User: What chemical problem does a nanobody face on subunit IIA of the PTS fructose transporter from Gammaproteobacteria?

Reply: The site mixes helices and loops, with greasy side chains beside charged ones, so a binder must cover nonpolar surface without stranding polar groups. Nothing here is measured: structures and outcomes alike come from a structure prediction model.

User: These are the sequences, numbered straight along each chain rather than by an antibody scheme.

Target: MAVNLLLVTHGRIGAEILDSARATFGGELPMLCNSVPISHDCEPDTVIAEIQRLVDALADNTELLILTDLYGATPCNITHHYAHHAKINIIAGVNLPMVIRLLNYSHASTDELINKAISGGREGILVV

Starting nanobody: QVQLVESGGGLVQAGASLRLSCAASGSINDDDVVYVGWYRQAPGKQRELVAAIWVDSGYINYADSVKGRFTISRDRAKNMVYLQMNSLKPEDTAVYYCNFRFEVGPLFYNSWGQGTQVTVSS

Structure prediction before any mutation:
């Protein structure tokens, strides 16, 4: 069972997180990762259509983990369209530590990846 | 404290082979290692990825310029990482650095070796 990542965020937040992860490792990542940027005045149906193309392209035995930024904001609300889809799980509050943790465990089950995302995101916030 | 020591570099002619070794020593817990890799830096260039192993998945990444010629491998029991370099070209001339990346609870950290020089003459 493989898991793909999709970052759905205000503007380029998701794209910049993925670019930073790629730069950190200097090459291809061990998971398929995409981002969809949301503008302030987006048309939700257009964004849903773009996400739907990615969902339709999922290979057999592949699930999608959607990472949004702010809970209750437009990116998260648009992805709620998929809240009951059998192969899709949604996490709000994405940050770079969360994504790095997921990449380190890319072959884990979806349930384990969800746990890794939550712990990675929270534990990555430290007083230094 | 983890220390990495590279060896196996040297001066060779184009077309030759070399095998680089990276020995990890000190207080190392193998279960904490999430990524091992080789990077290189030629004079006046930025450091670039050569090859890496993502430990949990087993995914191996090679730079396009070395695919088919270089092979990364790991001996976990000996805490060793290797880079077999075949069909060497002058453009492979660089200092080669070993990199281990660790995850210990909430902490991510890196260890780097001091580097080993590889020089390929035409």
């Amino acid at each position: 069972m493989a898991v793909n990542l999709l970052l759905v965020t205000h503007g380029r937040i998701g794209a910049e997180i993925l670019d930073s992860a790629r730069a950190t490792f200097g090459g291809e990542l061990p998971m398929l990762c995409n981002s969809v940027p949301i503008s302030h005045d987006c048309e939700p149906d257009t964004v849903i259509a773009e996400i739907q193309r990615l969902v339709d392209a999922l290979a057999d035995n592949t699930e999608l983990l959607i990472l949004t930024d702010l809970y209750g904001a437009t990116p998260c609300n648009i992805t709620h369209h998929y809240a009951h889809h059998a192969k899709i799980n949604i996490i709000a509050g994405v940050n770079l530590p969360m994504v790095i943790r997921l990449l380190n465990y890319s072959h884990a089950s979806t349930d384990e990846l969800i746990n890794k995302a939550i712990s990675g995101g929270r534990e990555g916030i430290l007083v230094v | 404290q983890v220390q990495l020591v590279e060896s196996g570099g040297g001066l060779v002619q184009a077309g030759a082979s070399l095998r680089l070794s990276c020995a990890a020593s000190g207080s190392i817990n193998d279960d904490d290692v999430v990524y091992v890799g080789w990077y290189r830096q030629a004079p006046g260039k930025q450091r670039e990825l050569v090859a890496a192993i993502w430990v949990d998945s087993g995914y191996i990444n090679y730079a396009d310029s070395v695919k088919g010629r270089f092979t990364i491998s790991r001996d976990r029991a000996k805490n060793m990482v290797y880079l077999q370099m075949n069909s060497l070209k002058p453009e492979d001339t660089a200092v080669y650095y070993c990199n281990f990346r660790f995850e210990v609870g909430p902490l991510f950290y890196n260890s780097w070796g001091q580097g080993t020089q590889v020089t390929v003459s035409s």

Tell me if serine in place of Asp56, with isoleucine in place of Arg101, compromises binding.

Reply: Yes, predicted binding is compromised. The binder's Asp56, in CDR2, lies against target Tyr105, while its Arg101, in CDR3, touches target Phe25 and hydrogen-bonds to the Thr24 backbone. Isoleucine cannot make that bond, but with no reliable placement for the variant, the cause stays open.

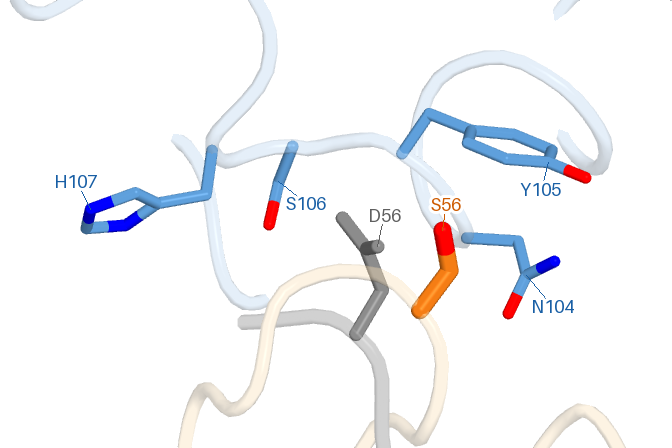
Serine (orange) in place of Asp56 (gray), near target Asn104, Tyr105 and His107 (blue). In every panel, a dashed line is a polar contact in that particular model; the text goes by what most predictions agree on, which may be fewer bonds.

User: Would serine in place of both Asp56 and Val104 leave it binding any differently from the parent sequence, our best so far?

Reply: No, essentially no differently in the model. Ser56 only grazes target Tyr105, and position 104 in CDR3 makes no lasting contact either way. The binder shifts, gaining contacts with target His107 but losing hydrogen bonds to the Phe25 backbone. The parent sequence stays.

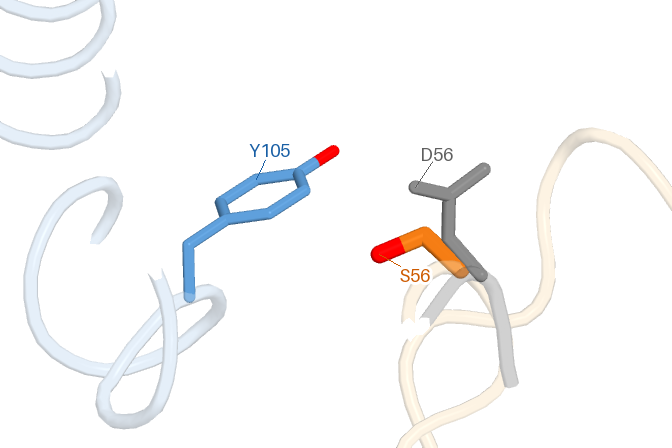
Serine in place of Asp56 near target Tyr105, with the old binder laid onto the new pose.

User: Would glycine in place of Ser57 and isoleucine in place of Tyr59 strengthen the grip?

Reply: No, the predicted grip is far weaker. In CDR2, Ser57 touches target His107 and bonds to it through the backbone, while Tyr59 rests on target Pro30 and hydrogen-bonds to Glu28. No convincing complex emerges, perhaps because glycine loosens the loop and isoleucine lacks tyrosine's ring and hydroxyl.

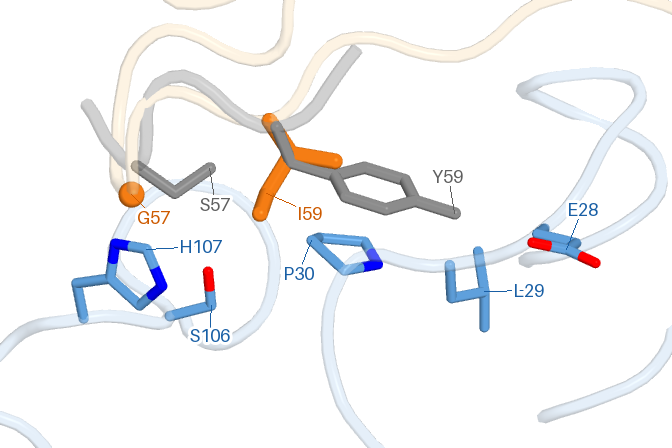
Glycine in place of Ser57 and isoleucine in place of Tyr59, laid onto the earlier pose near target Glu28, Pro30 and His107.

User: Say we engineered in phenylalanine in place of Tyr59 and leucine in place of Phe108. Gain, loss, or no real change?

Reply: A large predicted loss, with no dependable pose. Phenylalanine drops the hydroxyl that reaches target Glu28, and leucine removes the CDR3 ring lying against target Ile100 and Arg101. Both substitutions look conservative, yet either could be responsible.

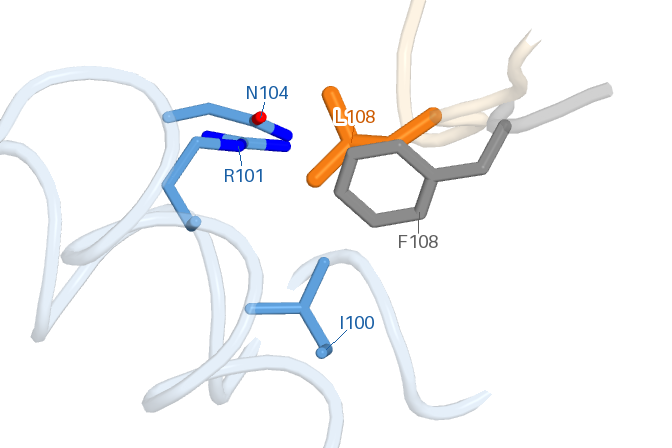
Leucine in place of Phe108, near target Ile100, Arg101 and Asn104.

User: Tell me if tyrosine in place of Asp56, with isoleucine in place of Arg101, compromises binding.

Reply: Yes, severely, by the prediction. A bulky ring replaces the small acid beside target Tyr105, and the binder again gives up the arginine that bonds to target Thr24. This fares worse than the first round's pair, possibly through crowding, though no trustworthy structure shows it.

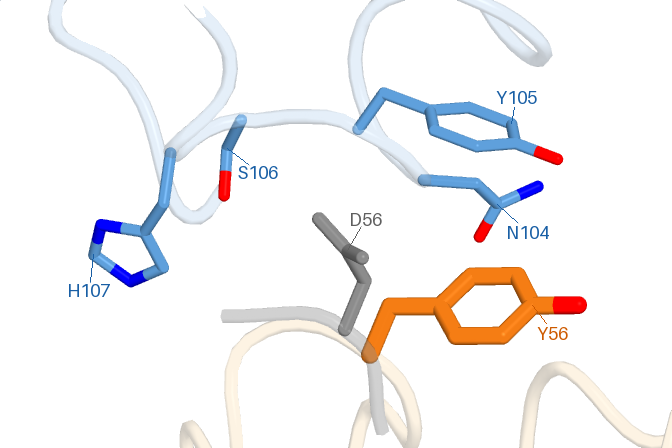
Tyrosine in place of Asp56, near target Tyr105 and His107.

User: Would aspartate in place of Tyr59 and serine in place of Leu107 leave it binding any differently?

Reply: Yes, it is expected to bind much more weakly. The binder's Leu107 only brushes target Leu126, whereas aspartate removes the ring from target Pro30 and brings a negative charge near Glu28. That makes position 59 the likelier cause, although the variant finds no settled position.

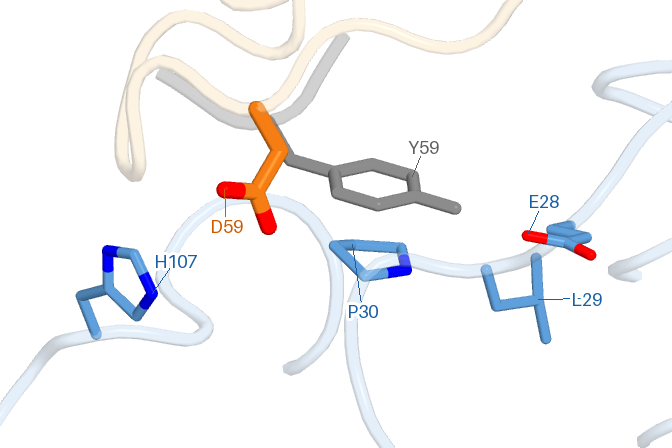
Aspartate in place of Tyr59, laid onto the earlier pose near target Glu28 and Pro30.

User: Would phenylalanine in place of Tyr35 and alanine in place of Val55 strengthen the grip?

Reply: Yes, predicted binding strengthens, and this becomes the parent sequence. Tyr35, in CDR1, touches target Phe25 and bonds to its backbone; Phe35 makes no steady contact, and position 55 makes none before or after. The binder repositions, so framework Arg47 and Leu49 hydrogen-bond to target Glu28, and Trp54 leaves target Phe25 and gains His107. Losing the hydroxyl may permit that move, but neither substitution is tested alone.

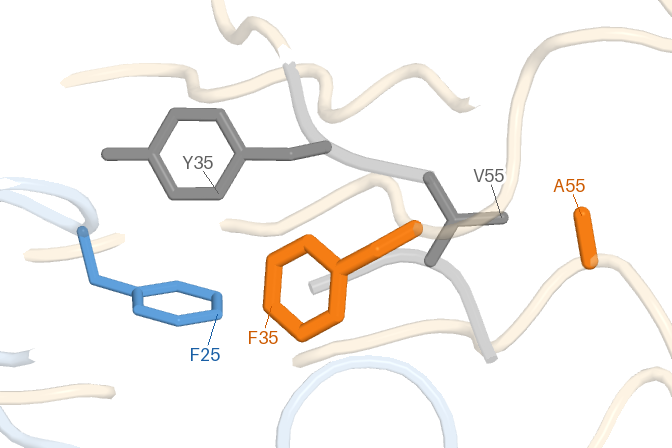
Phenylalanine in place of Tyr35 and alanine in place of Val55, with target Phe25.

User: Say we put glycine in place of Tyr59 and isoleucine in place of Phe108. Gain or loss?

Reply: A heavy computed loss. In this parent sequence, Tyr59 leans on target His107, and Phe108 sits against target Thr24, Ile100 and Asn104. Glycine has no side chain and branched isoleucine imitates a flat ring poorly, which may be why no credible complex forms.

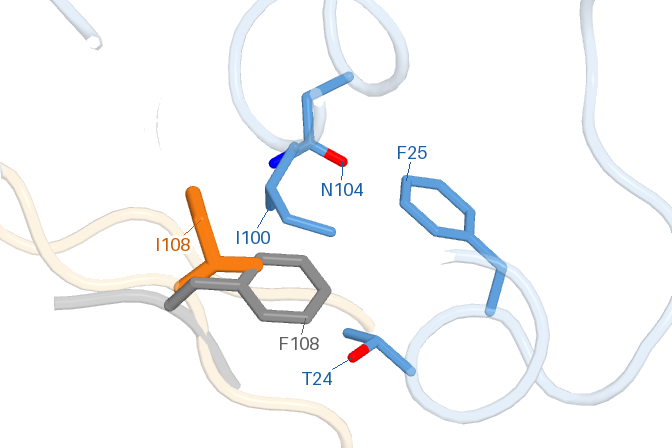
Isoleucine in place of Phe108, near target Thr24, Ile100 and Asn104.

User: Tell me if tyrosine in place of both Trp54 and Glu103 compromises binding.

Reply: Yes, modelled binding weakens. In CDR2, Tyr54 keeps tryptophan's contact with target His107, but loses Pro30 and the bond to the Asn104 backbone. In CDR3, Tyr103 still hydrogen-bonds to target Arg101, but gives up glutamate's salt bridge and its bonds to Asn104 and Tyr105. A smaller ring and a lost charge pair could both contribute.

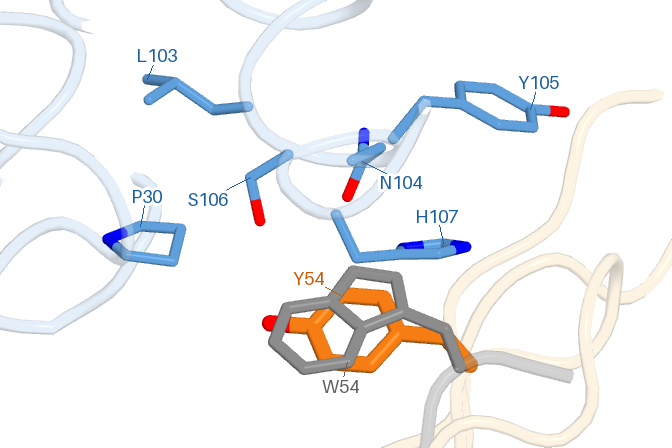
Tyrosine in place of Trp54, near target Pro30, Asn104 and His107.

User: Would glutamine in place of Gly105 and leucine in place of Phe108 leave it binding any differently?

Reply: Yes, far more weakly in the prediction, with no clear docking. The binder's Gly105 hydrogen-bonds through its backbone to target Arg101, and a side chain might obstruct that close approach. Leucine also removes the ring beside target Ile100, so the effects cannot be separated.

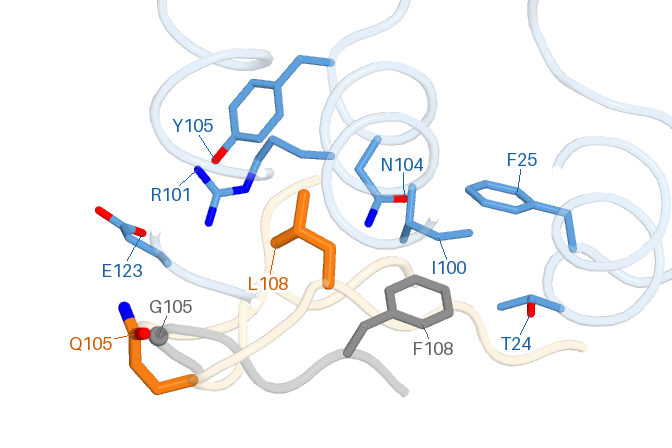
Glutamine in place of Gly105 and leucine in place of Phe108, near target Ile100 and Arg101.

User: Would valine in place of Gly105 and methionine in place of Pro106 strengthen the grip?

Reply: No, the computed grip weakens sharply, leaving the pose uncertain. The binder's Pro106 rests against target Glu123 and Leu126, next to the glycine that bonds to target Arg101. Glycine allows unusual backbone angles and proline restricts them, so replacing both plausibly reshapes this CDR3 turn.

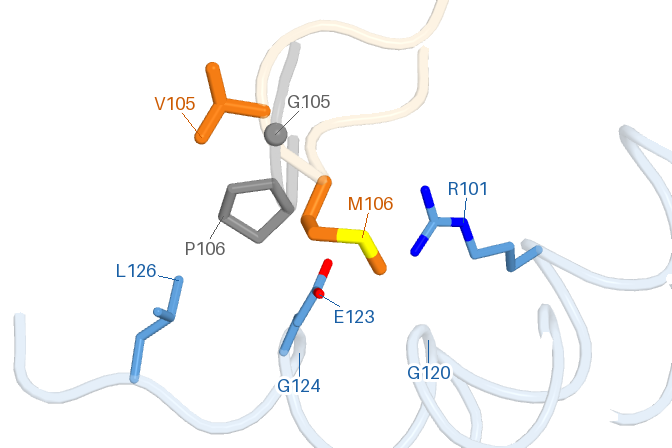
Valine in place of Gly105 and methionine in place of Pro106, near target Arg101, Glu123 and Leu126.

User: Say we put tyrosine in place of Trp54 and glutamate in place of Gly105. Gain, loss, or neither?

Reply: A large predicted loss. The ring beside target Pro30 and His107 shrinks, and although glutamate might seem to suit target Arg101, the model cannot place the binder reliably. The existing bond there uses glycine's backbone, so room may matter more than charge.

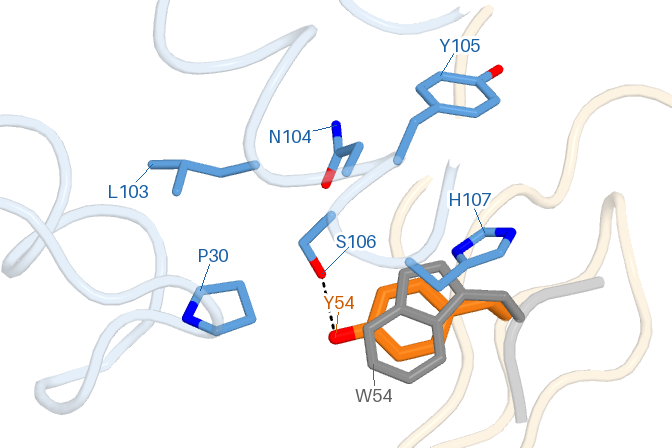
Tyrosine in place of Trp54, beside target Pro30, Leu103 and His107.

User: Tell me if methionine in place of Arg101, with isoleucine in place of Phe108, compromises binding.

Reply: Yes, predicted binding suffers badly, and no firm pose remains. The binder's Arg101 now simply lies against target Phe25, a role methionine could plausibly fill. Suspicion falls more on losing Phe108 beside target Thr24 and Ile100, since every variant lacking that ring fares poorly.

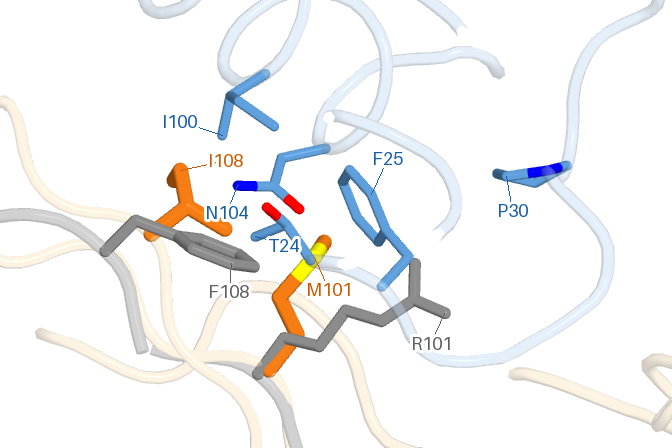
Methionine in place of Arg101 and isoleucine in place of Phe108, laid onto the earlier pose near target Thr24, Phe25 and Ile100.

User: Would serine in place of Val104 and tryptophan in place of Tyr109 leave it binding any differently?

Reply: Yes, more strongly in the model, and both carry forward into the parent sequence. Neither CDR3 position holds a steady target contact before or after. Elsewhere, the binder's Trp112 gains a hydrogen bond to the target's Phe25 backbone, while Glu103 loses one to target Asn104. The effect may be indirect; the contacts do not really explain it.

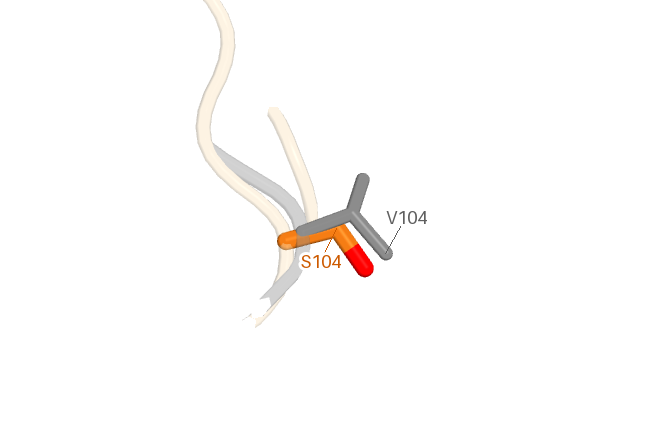
Serine in place of Val104, with no target residue close enough to draw.

User: Would serine in place of Asp56 and glutamate in place of Asn110 strengthen the grip?

Reply: No, it is predicted to weaken greatly, with no believable complex. Asp56 touches target Tyr105 but also sits near the like-charged target Glu112, so serine should relieve some repulsion. The binder's Asn110, however, hydrogen-bonds to the target's Thr24 backbone, and glutamate cannot donate to a backbone carbonyl. That seems the likelier problem.

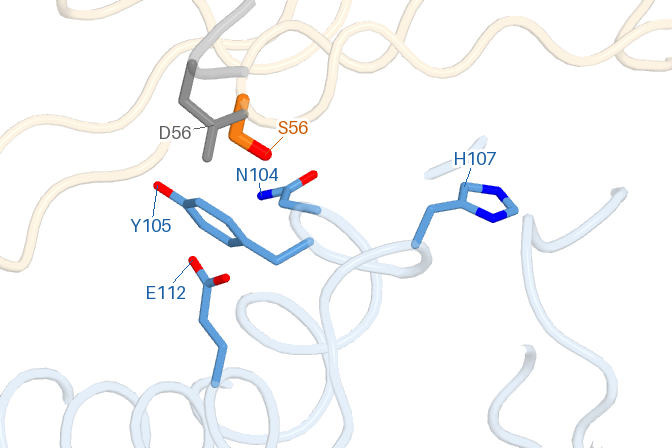
Serine in place of Asp56, near target Tyr105 and Glu112.

User: Say we put methionine in place of Trp54 and tyrosine in place of Glu103. Gain or loss?

Reply: A steep computed loss, without a well-defined pose. Methionine has neither tryptophan's ring for target His107 nor its hydrogen-bond donor for the Asn104 backbone, and tyrosine again forfeits the salt bridge with target Arg101. Either could account for it.

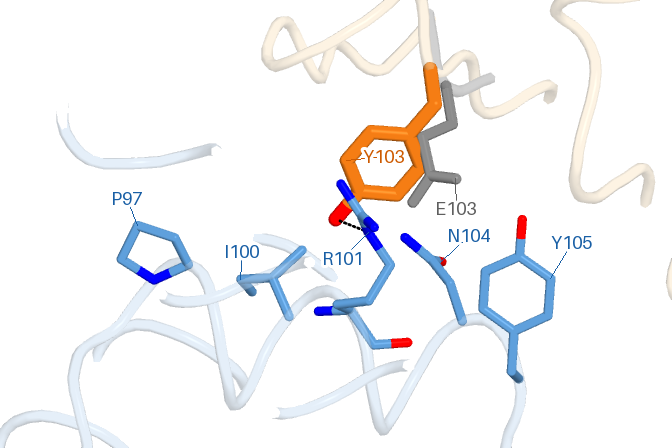
Tyrosine in place of Glu103, near target Arg101, Asn104 and Tyr105.

User: Tell me if serine in place of Asp56, with isoleucine in place of Arg101, compromises binding in the current parent sequence.

Reply: It doesn't; predicted binding strengthens, and both are kept. Ser56 skims target Asn104, Tyr105 and His107 and brings no charge near Glu112, while Ile101 takes over arginine's contact with target Phe25. The binder shifts, losing its framework bonds to target Glu28 but bringing Val34 and Phe35 onto Phe25. The same pair loses in the first round, so context matters. Perhaps arginine is easier to spare once it no longer bonds to target Thr24.

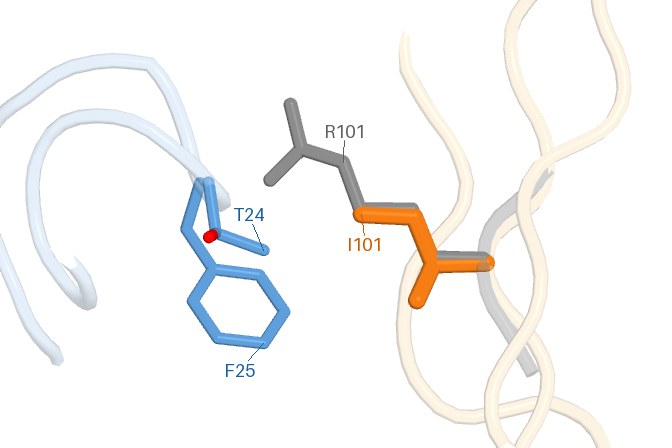
Isoleucine in place of Arg101 near target Thr24 and Phe25, with the old binder laid onto the new pose.

User: Which design is best overall?

Reply: That last one, carrying Phe35, Ala55, Ser56, Ile101, Ser104 and Trp109. It is predicted to bind far better than the start, though confidence in its interface is only moderate.

Final sequence: QVQLVESGGGLVQAGASLRLSCAASGSINDDDVVFVGWYRQAPGKQRELVAAIWASSGYINYADSVKGRFTISRDRAKNMVYLQMNSLKPEDTAVYYCNFIFESGPLFWNSWGQGTQVTVSS

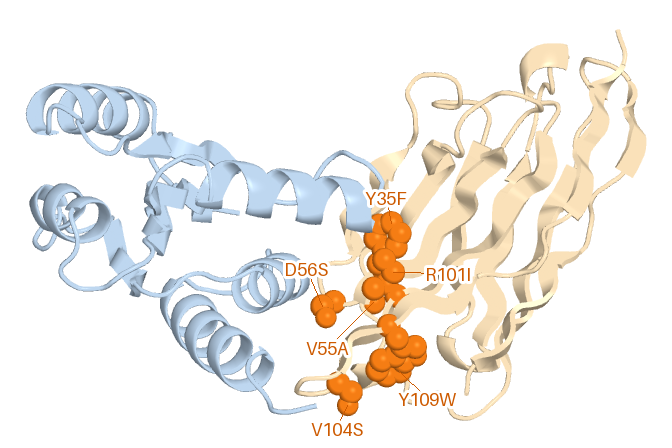
The whole final complex, with the target pale blue, the binder pale orange and side chains that differ from the start as orange spheres.

User: So what does this target want from a binder?

Reply: The predictions favor nonpolar cover for target Phe25, supplied by the binder's Val34, Phe35, Trp54, Ile101 and Phe108. They favor large rings at binder positions 54, 59 and 108: tryptophan against target Pro30 and Leu103, tyrosine against Pro30, and phenylalanine against Thr24 and Ile100. Target Arg101 is best met by the charge of the binder's Glu103 and the backbone of its Gly105, with Pro106 resting on target Leu126. A small neutral residue suits binder position 56, at least in the final context.

They disfavor replacing those three rings, adding a side chain at binder position 105, removing the charge at 103, or putting an acid at 110. Because every substitution comes paired with another, these preferences are inferences, and a pair that loses in one parent sequence can gain in another.